Interviewer: The target is a 3-oxoacyl-ACP reductase from Lentisphaeria: MEKRLIGKVALVTGSSGVIGPAIVRRLAAEGAVVAATDRSLETARAVADEAAASGGEVRAFALDVTDAAQIDSAFAAVEAGLGPVDILVNNAGFVRKSSDPFQLVEEELWSRILDVNLGGVIRCCRRVLGGMIARRYGKIINLGSIAGVSGLPGWADYAASKGGVIAFSKTIAMEAGAYGVTVNCVSPGMIRGGKPQENRGTWLERSGTGEDVAGVIAFLASPEADYITGCNYMVDGGRVVGPKNASWNE

The starting design is a 70-residue minibinder: SYEEKYREFFEELKDRLEDAFNEFDDDDLIDLGDAGVIADELLDELFDEAKDDPDLEDVVFDVEMAFDIN

Predicted complex (target, then binder):
Amino acid sequence: MEKRLIGKVALVTGSSGVIGPAIVRRLAAEGAVVAATDRSLETARAVADEAAASGGEVRAFALDVTDAAQIDSAFAAVEAGLGPVDILVNNAGFVRKSSDPFQLVEEELWSRILDVNLGGVIRCCRRVLGGMIARRYGKIINLGSIAGVSGLPGWADYAASKGGVIAFSKTIAMEAGAYGVTVNCVSPGMIRGGKPQENRGTWLERSGTGEDVAGVIAFLASPEADYITGCNYMVDGGRVVGPKNASWNE
Amino acid sequence: SYEEKYREFFEELKDRLEDAFNEFDDDDLIDLGDAGVIADELLDELFDEAKDDPDLEDVVFDVEMAFDIN
């Protein structure tokens, strides 16, 4: 594995699931010291231990992205223990358990989605950006979704939150660019756990993996991406580039 | 008919996802990581139900597209 991140400290929010652990593993494999964070410390520890077994340096921290005081204390603990945060990956997110028609969704519920998925990104960026500007170095990668680009019936609140992350990232990229800080989005689609599965709805005809997403994030975090900012990278097998309703080559 | 099969599998996945999510905890929201793991398991079960029947596999692929939250 190429070691493009030696000497860097990375913080990953929402380190659980399919995509989060792959991000943590990949950044650690490329030489970063990784703060694997999750609102459950137990979950963050499990991710950190698994990633460290592959030879990287990963430490766990509790972090609830809806709590500004907890964000301050978690970032301070990372700074004290690992060093200034060079790479921030905002991966934490929630979705409604139900896919009810939007007019039936209570305000308290959809507003919580916005608070976690968009507010969490805003708060963590706000916390890290001053230090990045002062050091004239930083890589911020925010997880969007193809739902934030093309929509997703049943989950308008989720789609809105991810569209908001994409738009917010562009503005922060403009503001931070003069200080050598880049801000980019990665928008996954059709990601499955484990090995790739057949998928007829993507142009690559397979599902993606957490590793497919993590590889793009590692690239965007690397010096090779120093001239890339304000971009939204679809990692979706081409799903949103155009409809795949009929075979064009038959 | 394809439409009947689609509706059947769509409603099945929708109901099973919601039930599994609700069993996870008492909140109305679920972490994307946990949602993804649960969805993977249920999709594997649906594809297994459709295996060896290409017409049913096509239906499950289309239903999967309707629930792509990640």
């Amino acid at each position: 594995m190429e070691k493009r991140l030696i000497g860097k400290v990375a913080l990953v929010t929402g380190s659980s699931g399919v995509i989060g652990p792959a991000i943590v593993r990949r950044l650690a494999a490329e030489g970063a010291v990784v703060a694997a964070t999750d609102r459950s410390l137990e979950t963050a520890r499990a991710v950190a231990d698994e990633a460290a077994a592959s030879g990287g340096e990963v430490r766990a921290f509790a972090l609830d992205v809806t709590d500004a005081a907890q964000i301050d204390s978690a970032f301070a603990a990372v700074e004290a223990g690992l060093g200034p945060v060079d790479i921030l990956v905002n991966n934490a997110g929630f979705v409604r358990k139900s896919s009810d028609p939007f007019q039936l969704v209570e305000e308290e519920l959809w507003s919580r989605i916005l608070d976690v998925n968009l507010g969490g990104v805003i708060r963590c960026c706000r916390r890290v950006l001053g230090g990045m500007i002062a050091r004239r170095y930083g890589k911020i990668i925010n997880l969007g979704s193809i739902a934030g680009v093309s929509g997703l019936p049943g989950w308008a609140d989720y789609a809105a939150s991810k569209g908001g992350v994409i738009a917010f990232s562009k503005t922060i990229a403009m503001e931070a660019g003069a200080y050598g800080v880049t801000v980019n989005c990665v928008s996954p689609g059709m990601i499955r756990g484990g090995k790739p599965q057949e998928n007829r709805g993507t142009w690559l005809e397979r599902s993606g993996t957490g590793e497919d997403v993590a590889g793009v994030i590692a690239f965007l975090a690397s010096p090779e991406a120093d001239y890339i900012t304000g971009c939204n990278y679809m990692v979706d097998g081409g799903r949103v580039v155009g409809p795949k309703n009929a075979s064009w080559n038959e | 008919s394809y439409e009947e099969k689609y509706r059947e599998f769509f409603e099945e996945l929708k109901d099973r996802l919601e039930d599994a999510f609700n069993e996870f905890d008492d909140d109305d929201l679920i972490d994307l990581g946990d949602a993804g793991v649960i969805a993977d398991e249920l999709l594997d079960e649906l594809f297994d139900e459709a295996k060896d029947d290409p017409d049913l596999e096509d239906v499950v692929f289309d239903v999967e597209m309707a629930f792509d939250i990640n």

Where does it sit?

Designer: Its short strand and neighbouring residues run along target G93 to K97, while its second and third helices and tail meet the target around M190, R192, R200 and W155. The structures and binding effects here, however plausible, are computed rather than measured.

Interviewer: The first round makes D26→A and E64→D. Is that an upgrade over the parent, the best design so far?

Designer: Binder D26 grazes target K97, while E64 contacts target M190 and N199 and forms a salt bridge with R192. No, it's a large predicted downgrade. A26 still grazes K97, but D64 hardly reaches R192 or N199. Aspartate may be too short, despite keeping the charge.

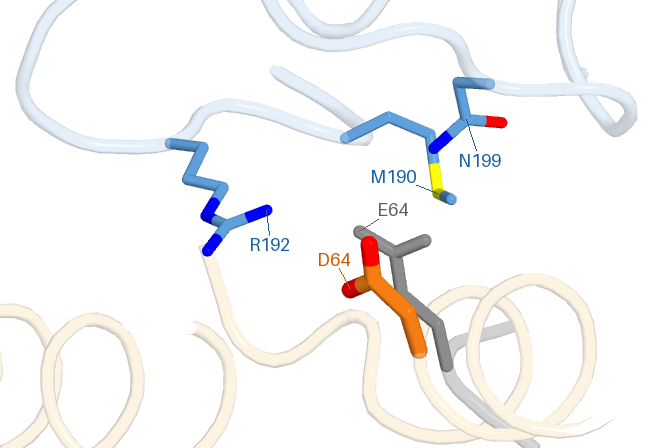
E64→D, with the old side chain gray, the new one orange, and target M190, R192 and N199 blue. Throughout, dashed lines are the polar contacts of just the one model drawn; the discussion ignores those that don't recur across predictions.

Interviewer: How does F21→W with D31→S compare with the parent?

Designer: Binder F21 contacts target K97; D31 touches target F94 and hydrogen-bonds to S16, close to the target's D38. The variant outperforms the parent in predicted affinity, so both mutations carry forward. W21 keeps K97, S31 keeps F94, and binder K14 and E18 gain hydrogen bonds to target S99. Relieving repulsion between the aspartates may help, though neither mutation is isolated.

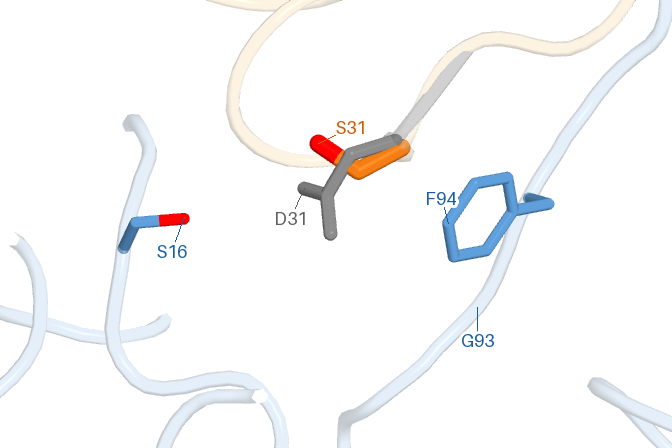
D31→S beside target S16, G93 and F94.

Interviewer: Summarise the consequence of L29→G, L32→A and D58→E.

Designer: Binder L29 nestles among target F94, R96, R112 and I113, and L32 among G93, F94, V95 and Y158. D58 pairs with target R200. Predicted binding is greatly reduced, and no reliable pose emerges. Shrinking both leucines probably removes important hydrophobic packing.

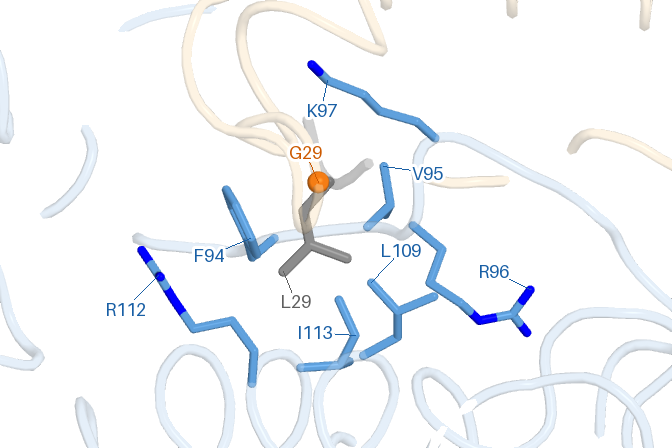
L29→G among target F94, R96, R112 and I113.

Interviewer: Is binding diminished by I30→F with V37→S?

Designer: Binder I30 pairs backbones with target V95 and touches K97; V37 rests on target G17. Yes, predicted binding is sharply diminished. The binder can't be placed confidently, so crowding by the larger ring is only a guess.

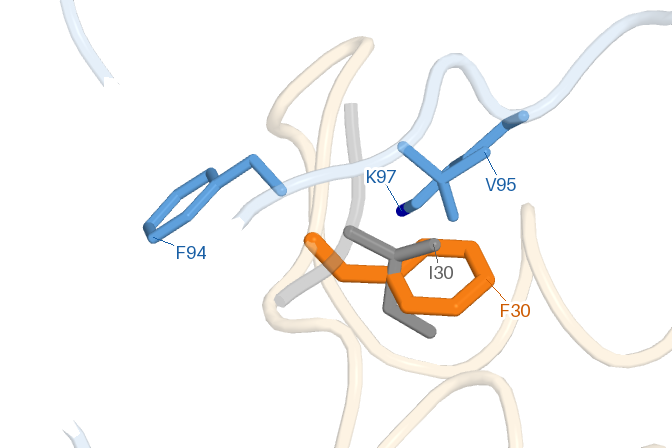
I30→F beside target F94, V95 and K97.

Interviewer: Is L43→A with I69→M an upgrade?

Designer: Binder L43 leans on target R192; I69 touches target V95 and hydrogen-bonds through its backbone to Y158. No, it's a steep predicted downgrade. M69 adds contacts, including target L152 and W155, but A43 scarcely reaches R192, and binder F67 loses W155. The losses apparently outweigh the gains.

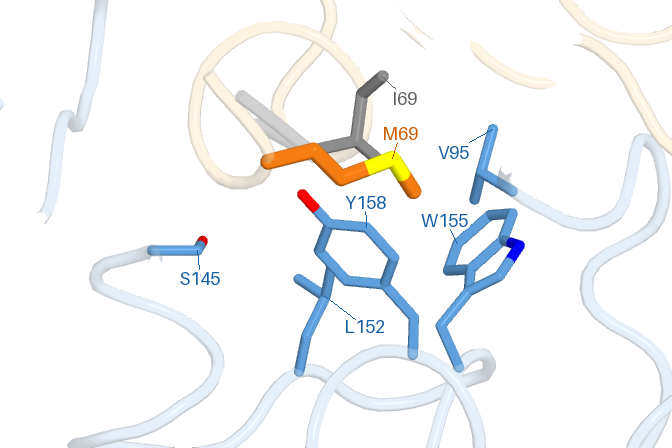
I69→M among target V95, S145, L152, W155 and Y158.

Interviewer: How does E18→A with E64→Q compare?

Designer: Binder E18 touches target S98 and hydrogen-bonds to S99; E64 contacts target M190 and R192. The variant falls short of the parent in predicted affinity. The S99 bonds disappear, and Q64 keeps M190 but, being neutral, loses the salt bridge. Either loss could matter.

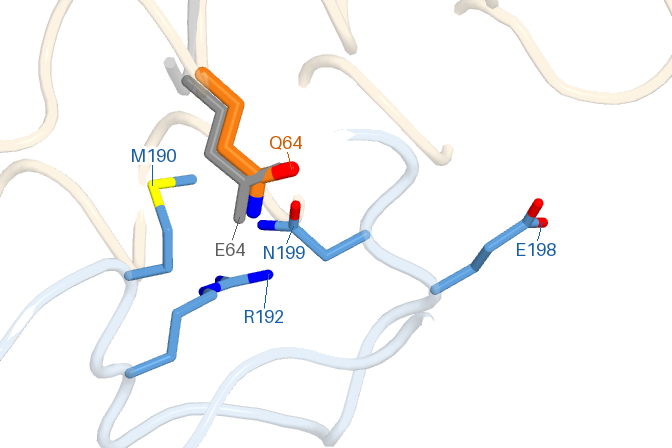
E64→Q near target M190, R192 and N199.

Interviewer: Sum up E18→K, F61→N and F67→Y.

Designer: Binder E18 holds target S98 and S99, F61 lies against target R200, and F67 against target W155. Reduced binding is predicted. Y67 keeps W155, but K18 loses S99 and N61 only brushes R200. Lysine may also be unwelcome near the target's positive K97.

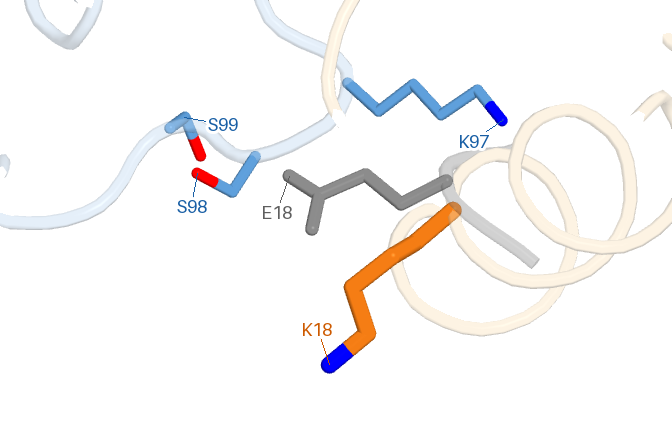
E18→K beside target K97, S98 and S99.

Interviewer: Do D28→W, E64→L and F67→V diminish binding?

Designer: Binder D28 shares a backbone hydrogen bond with target K97 and touches L109. E64 meets target M190 and R192, and F67 meets W155. Yes, predicted binding is greatly diminished. W28 preserves the old contacts, but L64 cannot form a salt bridge and V67 has no lasting contact, which may explain the drop.

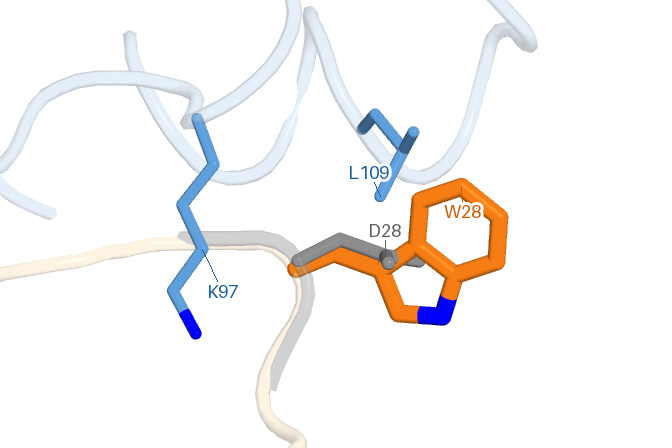
D28→W beside target K97 and L109.

Interviewer: Is D28→Q with L29→G an upgrade?

Designer: Binder D28 meets target K97 and L109, and L29 fills the patch around target F94 and I113. No, it's a major predicted downgrade. Q28 hydrogen-bonds to target E108 but loses the K97 backbone bond, while G29 only skims the surface. Glycine probably leaves the strand unanchored.

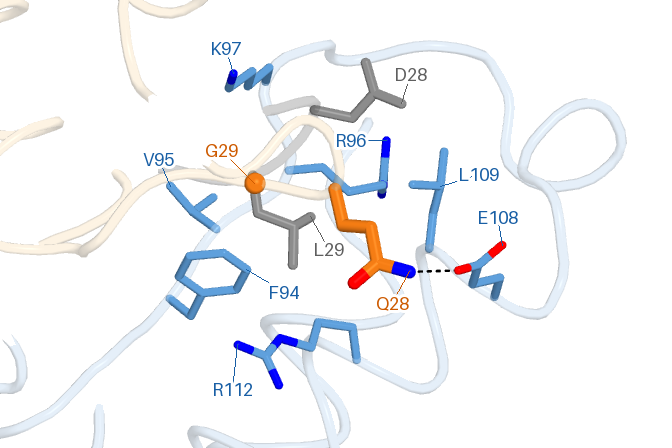
D28→Q and L29→G near target F94, K97, E108, L109 and R112.

Interviewer: How do E18→K, S31→V and D58→A compare with the parent?

Designer: Binder E18 bonds to target S99, S31 touches target F94, and D58 pairs with target R200. Predicted affinity falls far short. There is no dependable pose to interpret, though removing acids near the target's K97 and R200 plausibly hurts.

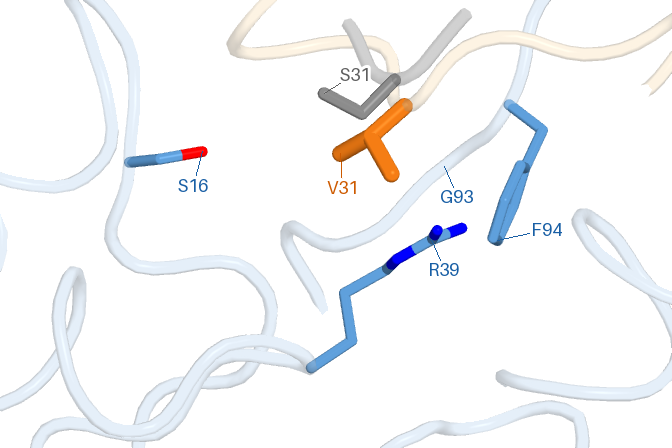
S31→V near target S16, R39 and F94.

Interviewer: Summarise the effect of D40→E with L43→N.

Designer: Binder D40 forms a salt bridge and backbone hydrogen bond with target R192 and also bonds to G193; L43 lies against that same arginine. Much weaker binding is expected. E40 keeps the G193 bond but loses those to R192, which N43 merely grazes. The arginine seems to need both a well-placed charge and nonpolar cover.

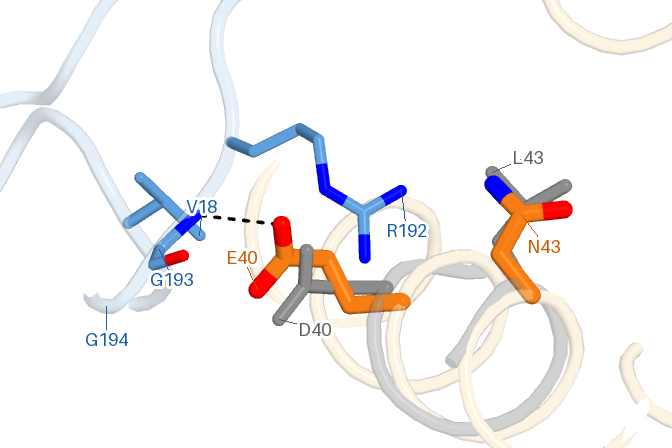
D40→E and L43→N beside target R192 and G193.

Interviewer: Is binding diminished by D28→P with N70→Y?

Designer: Binder D28 contacts target K97 and L109, while N70 only brushes target P188 to I191. Yes, predicted binding is diminished. P28 keeps the old contacts, and Y70 gains target I19 and a backbone bond with M190. However, binder E18 loses its bonds to target S99, perhaps outweighing that gain.

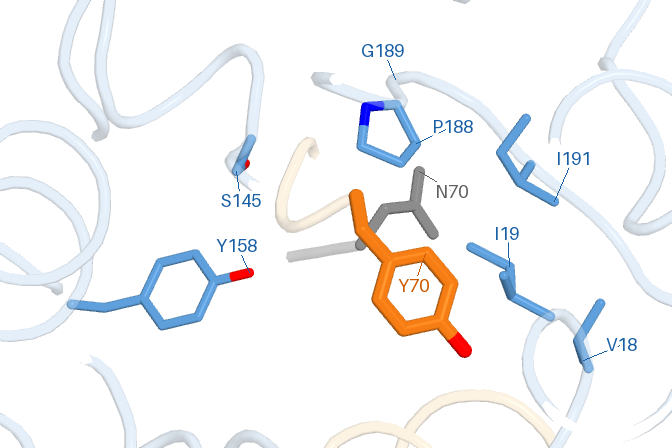
N70→Y near target I19, P188, G189 and I191.

Interviewer: Is W21→K with L32→F an upgrade?

Designer: Binder W21 lies against target K97, and L32 sits between target G93 to V95 and Y158. No, it's a severe predicted downgrade, without a trustworthy pose. Lysine might repel K97, and phenylalanine might overfill the leucine's niche.

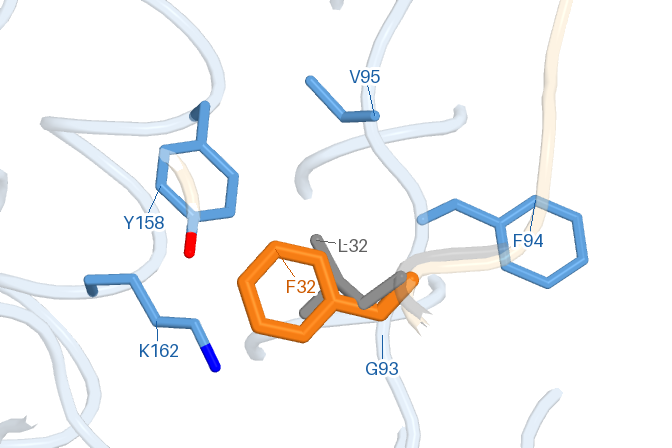
L32→F among target G93, F94, V95 and Y158.

Interviewer: How do D28→P, V37→K and N70→Y compare?

Designer: Binder D28 contacts target K97 and L109, V37 touches target G17, and N70 grazes target P188 to I191. The variant outperforms the parent in predicted affinity, and all three mutations carry forward. P28 and K37 keep the old contacts, Y70 reaches target I19, and binder I30 and M65 gain packing.

Only V37→K separates this from the earlier proline and tyrosine variant, so it makes the difference in this background. Its G17 contact doesn't explain why.

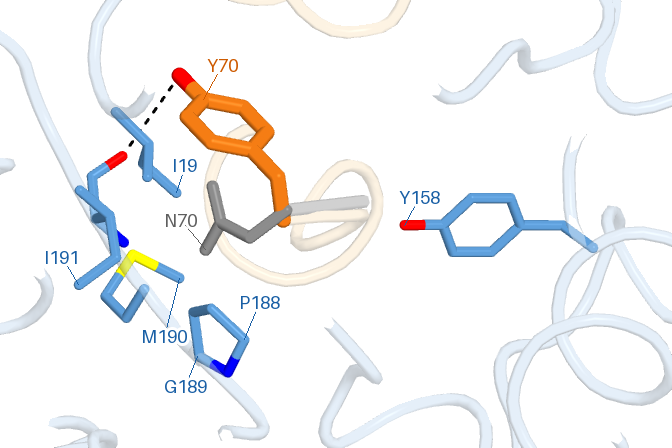
N70→Y near target I19, Y158 and M190.

Interviewer: Sum up N22→Y, L32→W and Y70→W.

Designer: Binder N22 brushes target K97, L32 occupies its niche by target F94, and Y70 rests on target I19. Predicted binding is greatly reduced. Y22 settles against K97, and W70 trades I19 for target M190 and I191. W32 keeps target G93 but exchanges F94, V95 and Y158 for N91 and L143, suggesting it is too bulky for the niche.

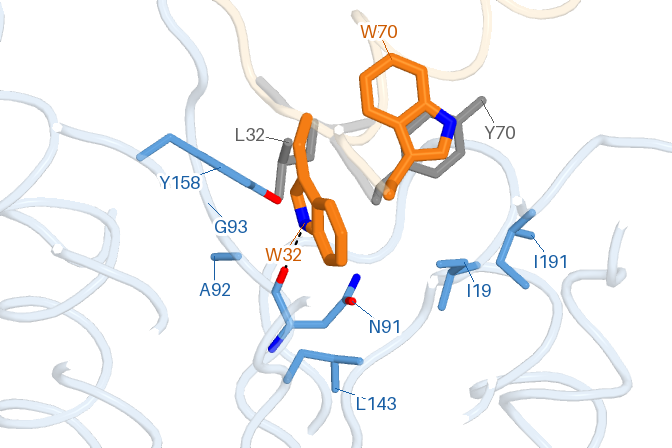
L32→W and Y70→W with target I19, N91, G93, L143 and I191.

Interviewer: Does L29→I with I38→T diminish binding?

Designer: Binder L29 contacts target F94, R96, R112 and I113; binder I38 has no consistent target contact. Yes, predicted binding is strongly diminished. I29 keeps the same partners and T38 gains none, though binder E64 loses target M190. The contacts offer little explanation; isoleucine's branching may fit poorly, or threonine may unsettle the binder's helix.

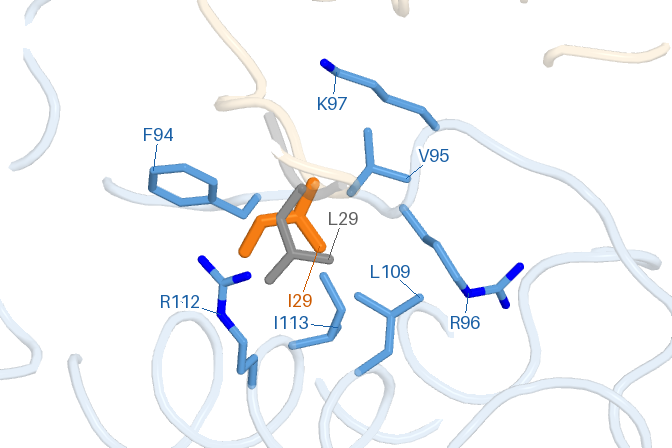
L29→I among target F94, R96, R112 and I113.

Interviewer: Which design comes out best overall?

Designer: The one carrying F21→W, D28→P, D31→S, V37→K and N70→Y, which is predicted to bind better than the start: SYEEKYREFFEELKDRLEDAWNEFDDDPLISLGDAGKIADELLDELFDEAKDDPDLEDVVFDVEMAFDIY

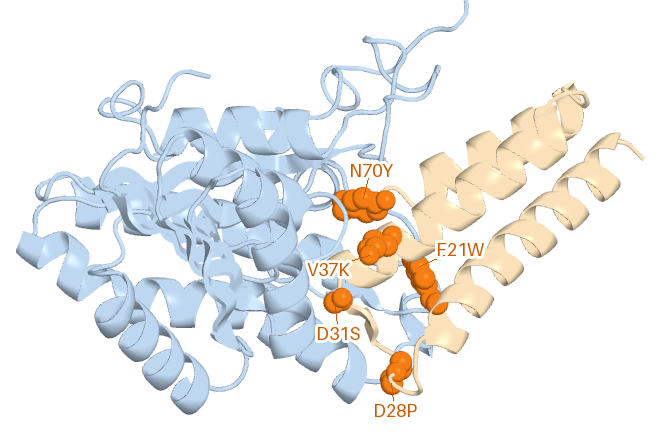
The final complex, with the target pale blue, the binder pale orange, and side chains that differ from the start as orange spheres.

Interviewer: What does this target want from a binder?

Designer: The predictions favor backbone pairing along target G93 to K97, with binder I30 flanked by leucines at 29 and 32. They favor acids facing the target's arginines: binder D40, D44 and E64 around R192, with L43 as nonpolar cover, and D58 at R200. Binder E18 supplies hydrogen bonds to target S99, while aromatics at 21, 61, 67 and 70 cover target K97, R200, W155 and I19, respectively. A small neutral residue suits binder position 31, and lysine suits 37 alongside P28 and Y70.

Because the mutations come in groups, most single-position preferences are inferences. Still, the predictions argue against resizing or reshaping the anchoring leucines, changing the length or charge of the acids at 40 and 64, and giving up established contacts simply to gain new ones.